Biochemist: A lysine near the target's C terminus sits within hydrogen-bonding reach of our nanobody's CDR3 backbone. The target is an ArsR family transcriptional regulator from Methanomicrobiales: MTDKIRGDAKSYGLPPEIESSLQKSGGIDGIVSKMPDEDTIGQICTLHHVLSDQNRMKILLMLSKQQLCVCVIRTVLDIADSKLSYHLSVLKENGLIFGEQQGNWIIYSLTDKGRALLP

The starting nanobody, numbered sequentially rather than by an antibody scheme, is: QLQLVESGGGLVQAGGSLRLSCTASGWLFIMGWFRQGPGKEREFVAWIGLLFGITYYADSVKGRFTISRDNAKNTLYLQMNSLKSEDTAVYYCAALGPNQRGYLEDASSWGKGTRVTVSS

Co-folded model of the target and the binder:
Amino acid sequence: MTDKIRGDAKSYGLPPEIESSLQKSGGIDGIVSKMPDEDTIGQICTLHHVLSDQNRMKILLMLSKQQLCVCVIRTVLDIADSKLSYHLSVLKENGLIFGEQQGNWIIYSLTDKGRALLP
Amino acid sequence: QLQLVESGGGLVQAGGSLRLSCTASGWLFIMGWFRQGPGKEREFVAWIGLLFGITYYADSVKGRFTISRDNAKNTLYLQMNSLKSEDTAVYYCAALGPNQRGYLEDASSWGKGTRVTVSS
């Protein structure tokens, strides 16, 4: 075996199917080049972390049906006001919901980004 | 830098079909189509979410247009059937990355457009 295999792949001792696939994809370098960059991976991870909280998931599911004021969201979740405010801020900062002032009310709605995350 | 390239536009008779394509580079979260008819504002057509394949359509195209994507080629498709004269427009591909704001219409990445003309 020569050590000039493209991508510095260490192919000795690999199952034949894996070795064949690696050669077609450009070896280890080929795999690495097709991955998103670190910032993109981090943002994907952040979005999944945001979705891993049951209260935030409930907020998103409610808003998938209709826009709502905070008072209705609070009633359904039955959590402390400070906890609700925290969850709403997390969802807003990640672009999953949008809040709009209407008089003394804030009306929340689901964004395209938020909708794309819900089956 | 994100590059979006549309293709597949052309002249077609009413009732006919066309398939638009948009190729992209990079990791994207939502891809979709907008269109701008003569003398009209740009309007939403359809989008597809790239994690779960969730689709969303404007009412004016539901049942006639189908959005899809080939993940391996990072290519977005819009199959347009039963075309009407009011579908005449320049069709633009747009995309959101995972770190961008929450609405596709606010995307910073747009193609140059591909023209569709539906003759009666």

Structural biologist: The structures, and every verdict on whether a substitution helps, hurts or leaves binding alone, come from computation rather than measurement. Each mutant is compared with its parent, the best design up to that point.

Biochemist: What do the binder substitutions W27V and Q100E do?

Structural biologist: They are predicted to be harmless, with no real gain, so the parent stays. Valine touches target P36 and T40 just as tryptophan does. Position 100 bonds to target K113 through its backbone, which glutamate also supplies, and binder N99 adds a hydrogen bond to target Q43.

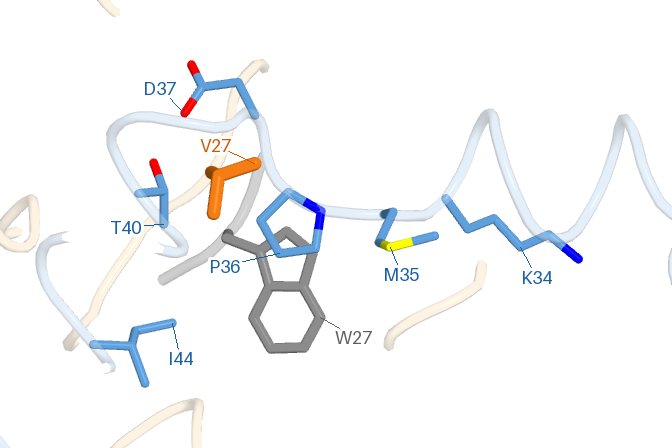
W27V near target P36 and T40, with the old side chain gray, the new one orange and target residues blue. These views use one predicted model apiece and draw its polar contacts as dashes; the text goes by what most predictions agree on, which may be fewer bonds.

Biochemist: And W47R with Y103D?

Structural biologist: That mutant ranks far lower. In the parent, W47 hydrogen-bonds to target D112 and lies against D112, R115 and A116, while Y103 rests on the target's F98 and T111. The mutant cannot be placed reliably, so the loss of aromatic packing is only a plausible cause.

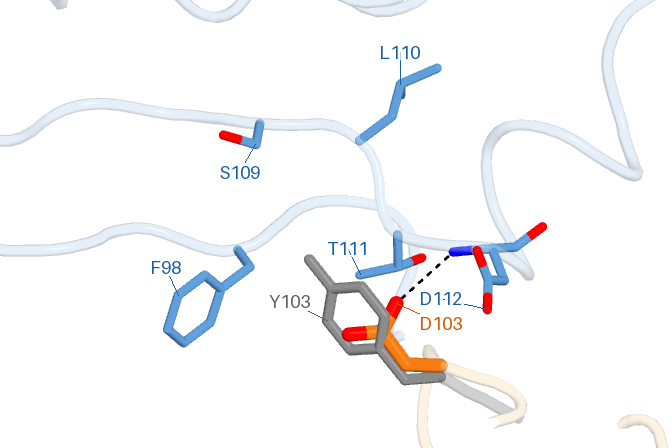
Y103D beside target F98, T111 and D112.

Biochemist: How about F29L and P98W?

Structural biologist: They are predicted to improve binding greatly, and this becomes the parent. Proline touches target Q43, whereas tryptophan spreads over the target's I44, L47, H48 and L117, keeping the backbone bond to K113. Leucine at 29 gives up target L47, retains K113 and L117, and adds A116. The broad indole probably suits this largely nonpolar patch between helices, with the smaller leucine perhaps making room, but their contributions aren't separated.

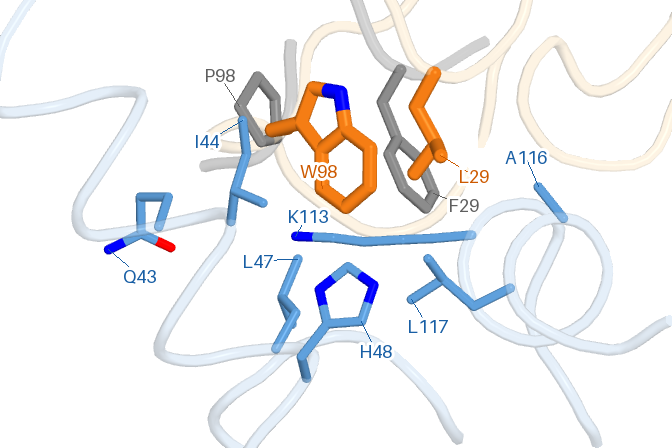
P98W and F29L among target I44, L47, H48, A116 and L117.

Biochemist: What happens with W27R and W47R?

Structural biologist: Predicted binding is much weaker. R27 loses tryptophan's hydrogen bond to the target's K34 backbone and only grazes P36. R47 forms a salt bridge with target D112, but stops packing against R115 and A116 and brings its positive charge near R115. The ion pair seems a poor trade for those losses.

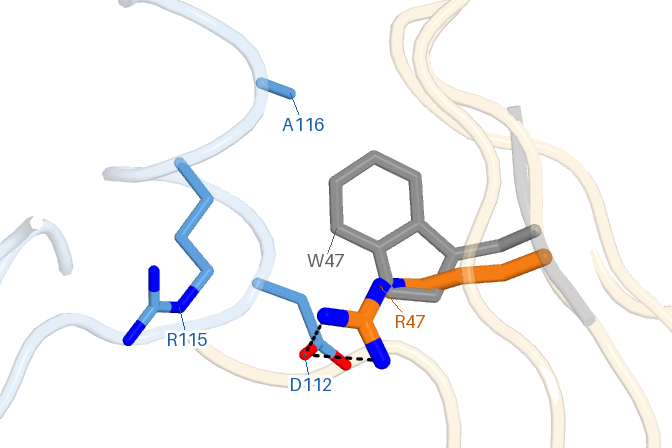
W47R beside target D112, R115 and A116.

Biochemist: Take L29Y with Y103L.

Structural biologist: It is far inferior by the score, and its position on the target is uncertain. The parent's L29 fits against target K113, A116 and L117, where tyrosine might be crowded. Leucine at 103 might cover target F98 and T111 less well than a ring. Both ideas are conjecture.

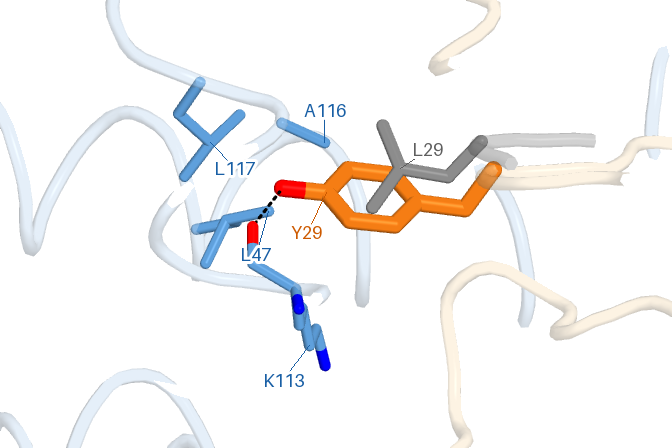
L29Y with target L47, K113, A116 and L117.

Biochemist: What about W98P and Y103G?

Structural biologist: The pair is predicted to be very harmful. It removes the indole lying on target I44, L47, H48 and L117, along with the ring on target F98 and T111. No dependable arrangement emerges, so I can't describe new contacts.

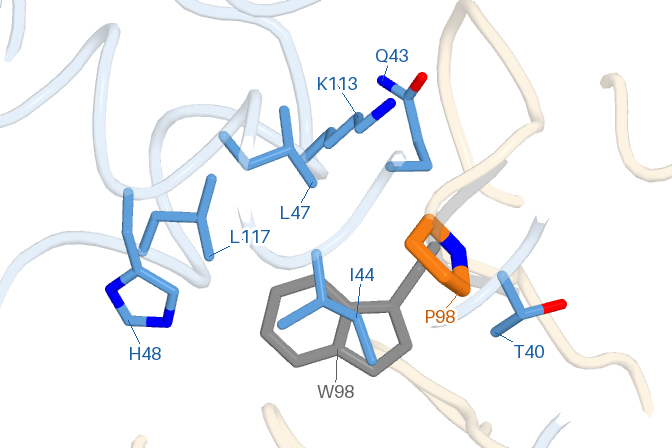
W98P with target I44, L47, H48 and L117.

Biochemist: Where do F52Y and N99Y land?

Structural biologist: About level with the parent, so neither is kept. Y52 lies along target L117, L118 and P119 as phenylalanine does. Y99 keeps asparagine's contact with target Q43, adds D39 and T40, and bonds to the D39 backbone. Extra contacts need not bring a higher rank.

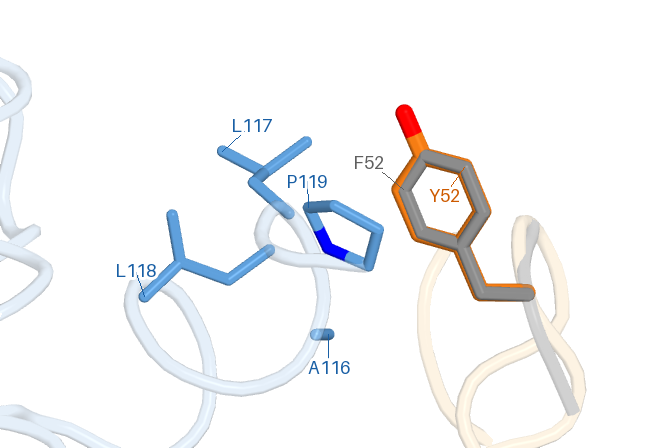
F52Y alongside target L117, L118 and P119.

Biochemist: Suppose W47R is paired with W98P.

Structural biologist: That is predicted to impair binding severely. R47 again makes a salt bridge to target D112 while leaving R115 and A116. Proline reaches target Q43 and I44, but not L47, H48 or L117. Its backbone bond to target K113 survives, which points to lost side-chain packing as the likely problem.

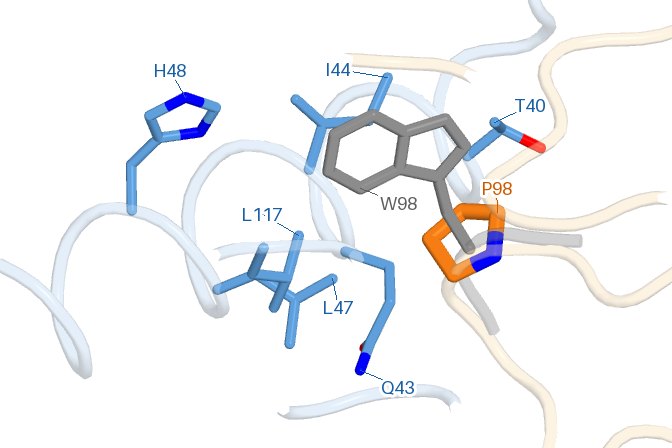
W98P near target Q43, I44, L47 and H48.

Biochemist: And I30Q with F52M?

Structural biologist: It ranks far below the parent. There, I30 touches target D112 and A116, and F52 covers target L117 through P119. A polar amide and a flexible thioether may fit those surfaces poorly, but the modelled complex is too uncertain to tell.

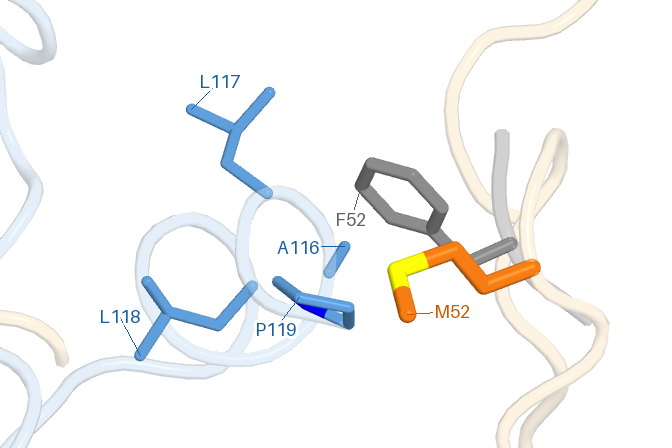
F52M, laid onto the parent's pose, beside target A116, L117, L118 and P119.

Biochemist: How do W98M and G102Q fare?

Structural biologist: Predicted binding is far weaker. Of tryptophan's packing partners, methionine keeps only target I44, and binder L29 slips off target A116 and L117. Q102 touches target G95 and T111 and retains the backbone bonds to D112 and K113, but loses glycine's bond to T111. Either a thinner side chain at 98 or a disturbed loop could be responsible.

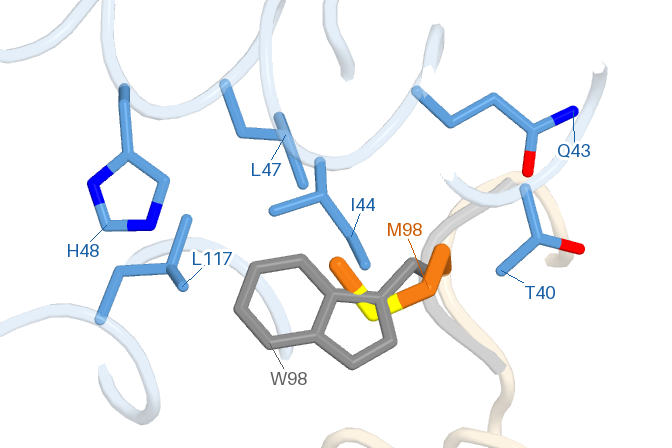
W98M among target I44, L47, H48 and L117.

Biochemist: What of I54N and R101P?

Structural biologist: This mutant is superior by the score and becomes the parent. Isoleucine merely brushes target R115 and L118, while asparagine's amide hydrogen-bonds to the R115 backbone. Binder W98 also gains target T40. Position 101 hardly meets target K113 in either form, though proline may stiffen the loop and does remove a positive charge near that lysine. Either substitution could account for the gain.

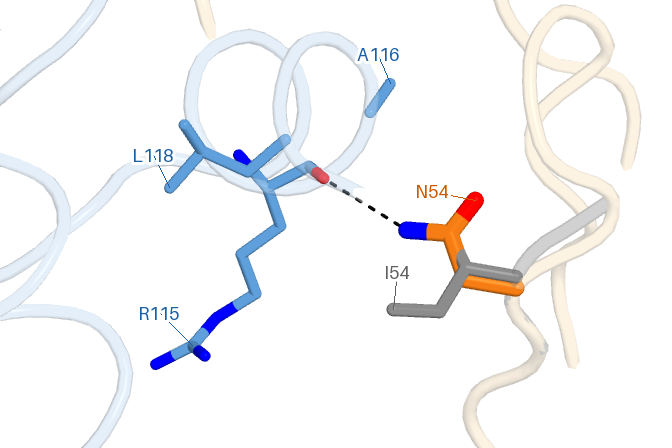
I54N beside target R115, A116 and L118.

Biochemist: On this parent, what do W27R and W47R do?

Structural biologist: They are predicted to be harmful. R27 stays against target P36 without the bond to the K34 backbone. R47 once more exchanges broad packing for a salt bridge to target D112, with possible repulsion from the neighbouring R115.

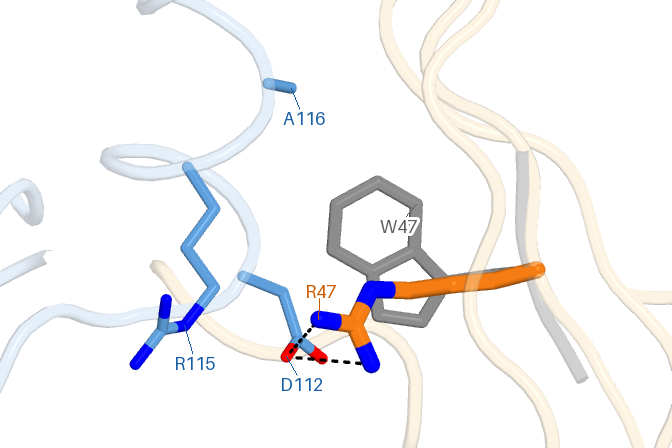
W47R with target D112, R115 and A116.

Biochemist: Consider F52L with W98P.

Structural biologist: It ranks much lower. Leucine keeps target L117 and L118 but misses P119. Proline holds target Q43 and I44 while surrendering T40, L47, H48 and L117. Binder L29 and W27 lose contacts too, suggesting that the indole helps seat its neighbours.

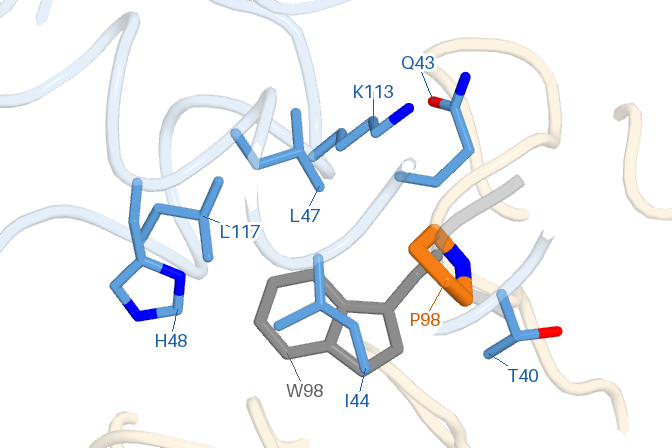
W98P amid target T40, Q43, I44, L47, H48 and L117.

Biochemist: What about L29D and F52N?

Structural biologist: They are predicted to impair binding. Aspartate leaves target A116 and L117 and scarcely reaches K113, despite the opposite charge. N52 replaces ring packing with hydrogen bonds to the target's A116 and L117 backbone. Binder N54 gains backbone partners as well, while W98 loses target Q43 and H48. The new polar bonds apparently don't repay the lost packing.

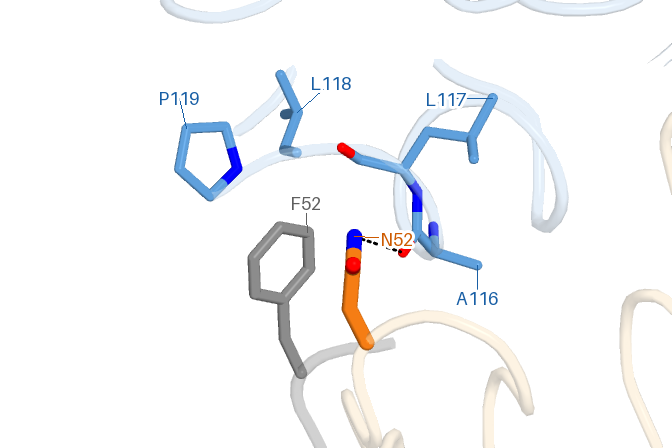
F52N along target A116, L117, L118 and P119.

Biochemist: And N99M with Y103V?

Structural biologist: That mutant is inferior by the score. Methionine extends the contact with target Q43 to D39 and T40, but valine leaves target F98 and T111 and only skims D112. Since a large residue at 99 is tolerated alongside F52Y, I suspect the missing ring at 103.

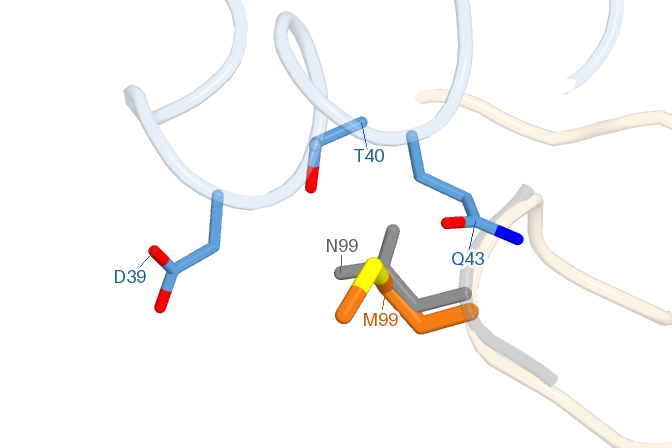
N99M near target D39, T40 and Q43.

Biochemist: How does W27R combine with Y103D?

Structural biologist: Predicted binding is weaker. R27 touches target P36 and T40 but lacks the bond to K34. D103 contacts target T111 and D112 and bonds to the D112 backbone, yet abandons target F98. It also puts a carboxylate near that of D112, which is probably unfavorable.

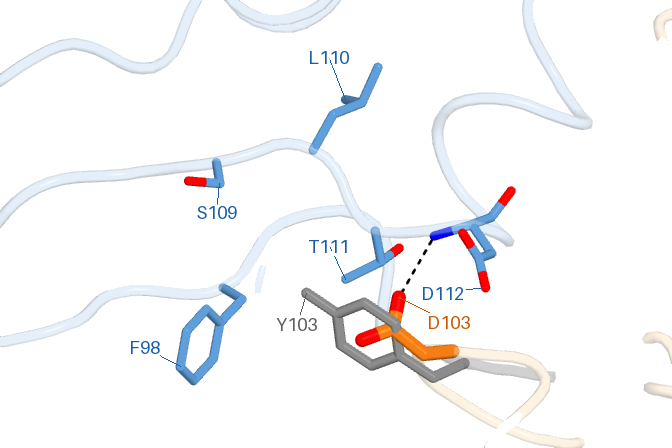
Y103D near target F98, T111 and D112.

Biochemist: And W27R with F52L?

Structural biologist: It ranks lower. Arginine keeps target P36 and leucine keeps target L117 and L118, but the K34 backbone bond and the P119 contact disappear. Either loss at the edges of the site may matter.

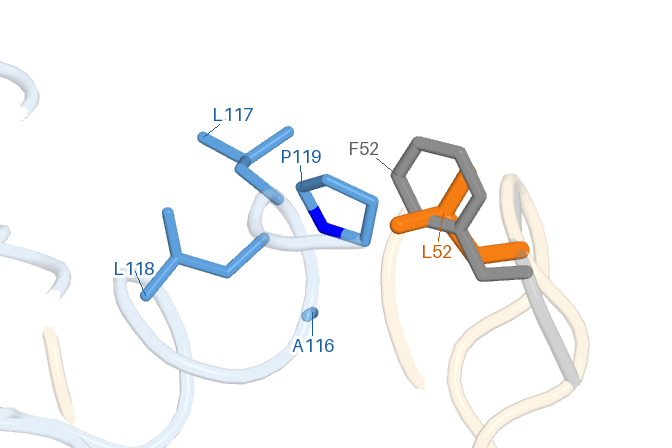
F52L beside target L117, L118 and P119.

Biochemist: What do I30V and W98M give?

Structural biologist: Much weaker predicted binding. The shorter valine falls almost out of reach of target D112 and A116. Methionine retains target Q43, I44 and L47 but not T40, H48 or L117. Being hydrophobic seems insufficient at 98 without the indole's breadth, though the valine may share the blame.

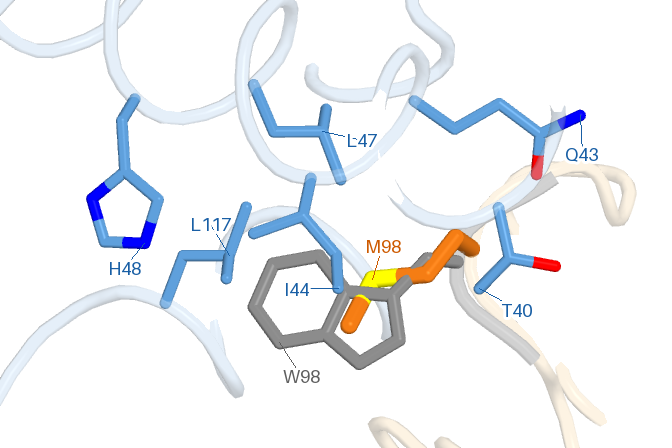
W98M with target Q43, I44, L47, H48 and L117.

Biochemist: How about F52Y with Q100D?

Structural biologist: The pair is predicted to be helpful, and both are kept. The contacts don't explain why: Y52 still covers target L117 through P119, and D100 keeps the backbone bond to target K113. Aspartate might complement that lysine's charge, but no salt bridge appears, and the earlier mutant carrying glutamate there shows no gain. Nor does the earlier one carrying F52Y, so the credit stays unassigned.

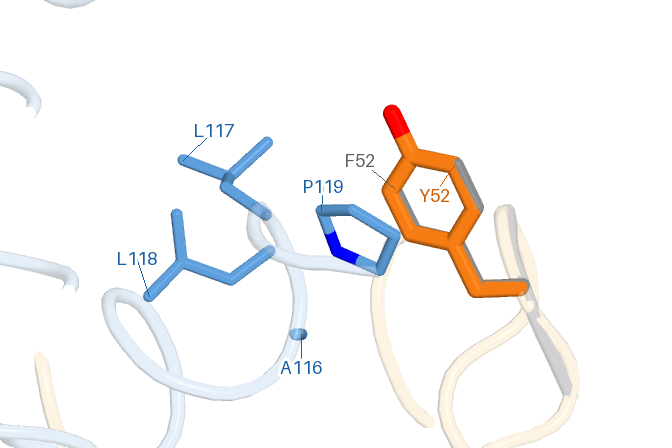
F52Y with target A116, L117, L118 and P119.

Biochemist: Which design is best overall?

Structural biologist: The one carrying F29L, F52Y, I54N, P98W, Q100D and R101P. It ranks far above the start, and its interface is predicted with confidence. Its sequence is: QLQLVESGGGLVQAGGSLRLSCTASGWLLIMGWFRQGPGKEREFVAWIGLLYGNTYYADSVKGRFTISRDNAKNTLYLQMNSLKSEDTAVYYCAALGWNDPGYLEDASSWGKGTRVTVSS

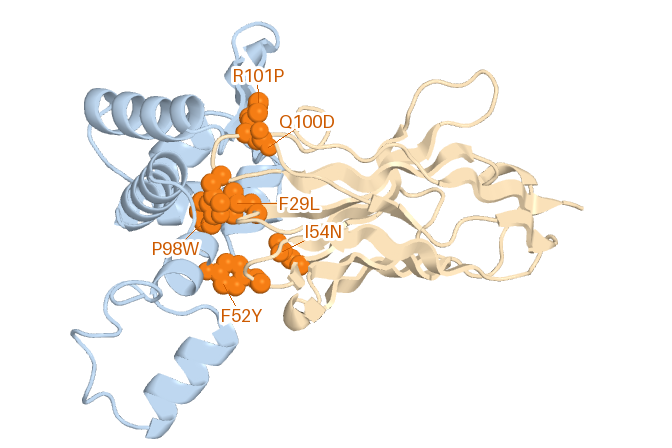
The whole final complex, with the target pale blue, the binder pale orange and side chains that differ from the start as orange spheres.

Biochemist: So what does this target want from a binder?

Structural biologist: Substitutions come in pairs here, so preferences at single positions are inferences. The predictions favor tryptophan at binder position 98, spanning target I44, L47, H48 and L117, with leucine at 29 and isoleucine at 30 against the target's C-terminal helix. They also favor aromatic rings around that core: binder W47 over target D112, R115 and A116, tyrosine or phenylalanine at 52 along target L117 through P119, and binder Y103 on target F98 and T111.

On the polar side, they favor a CDR3 whose backbone bonds to target T111, D112 and K113, with aspartate, proline and glycine at binder positions 100 to 102, and an asparagine at 54 reaching the target's R115 backbone. Binder position 99 appears to accept tyrosine, and 27 tolerates valine in the starting design.

They disfavor shrinking the binder's rings at 52, 98 or 103, putting arginine at 27 or 47, and putting aspartate at 29 or 103. In these models, mutants that trade broad packing for a salt bridge or extra hydrogen bonds rank lower.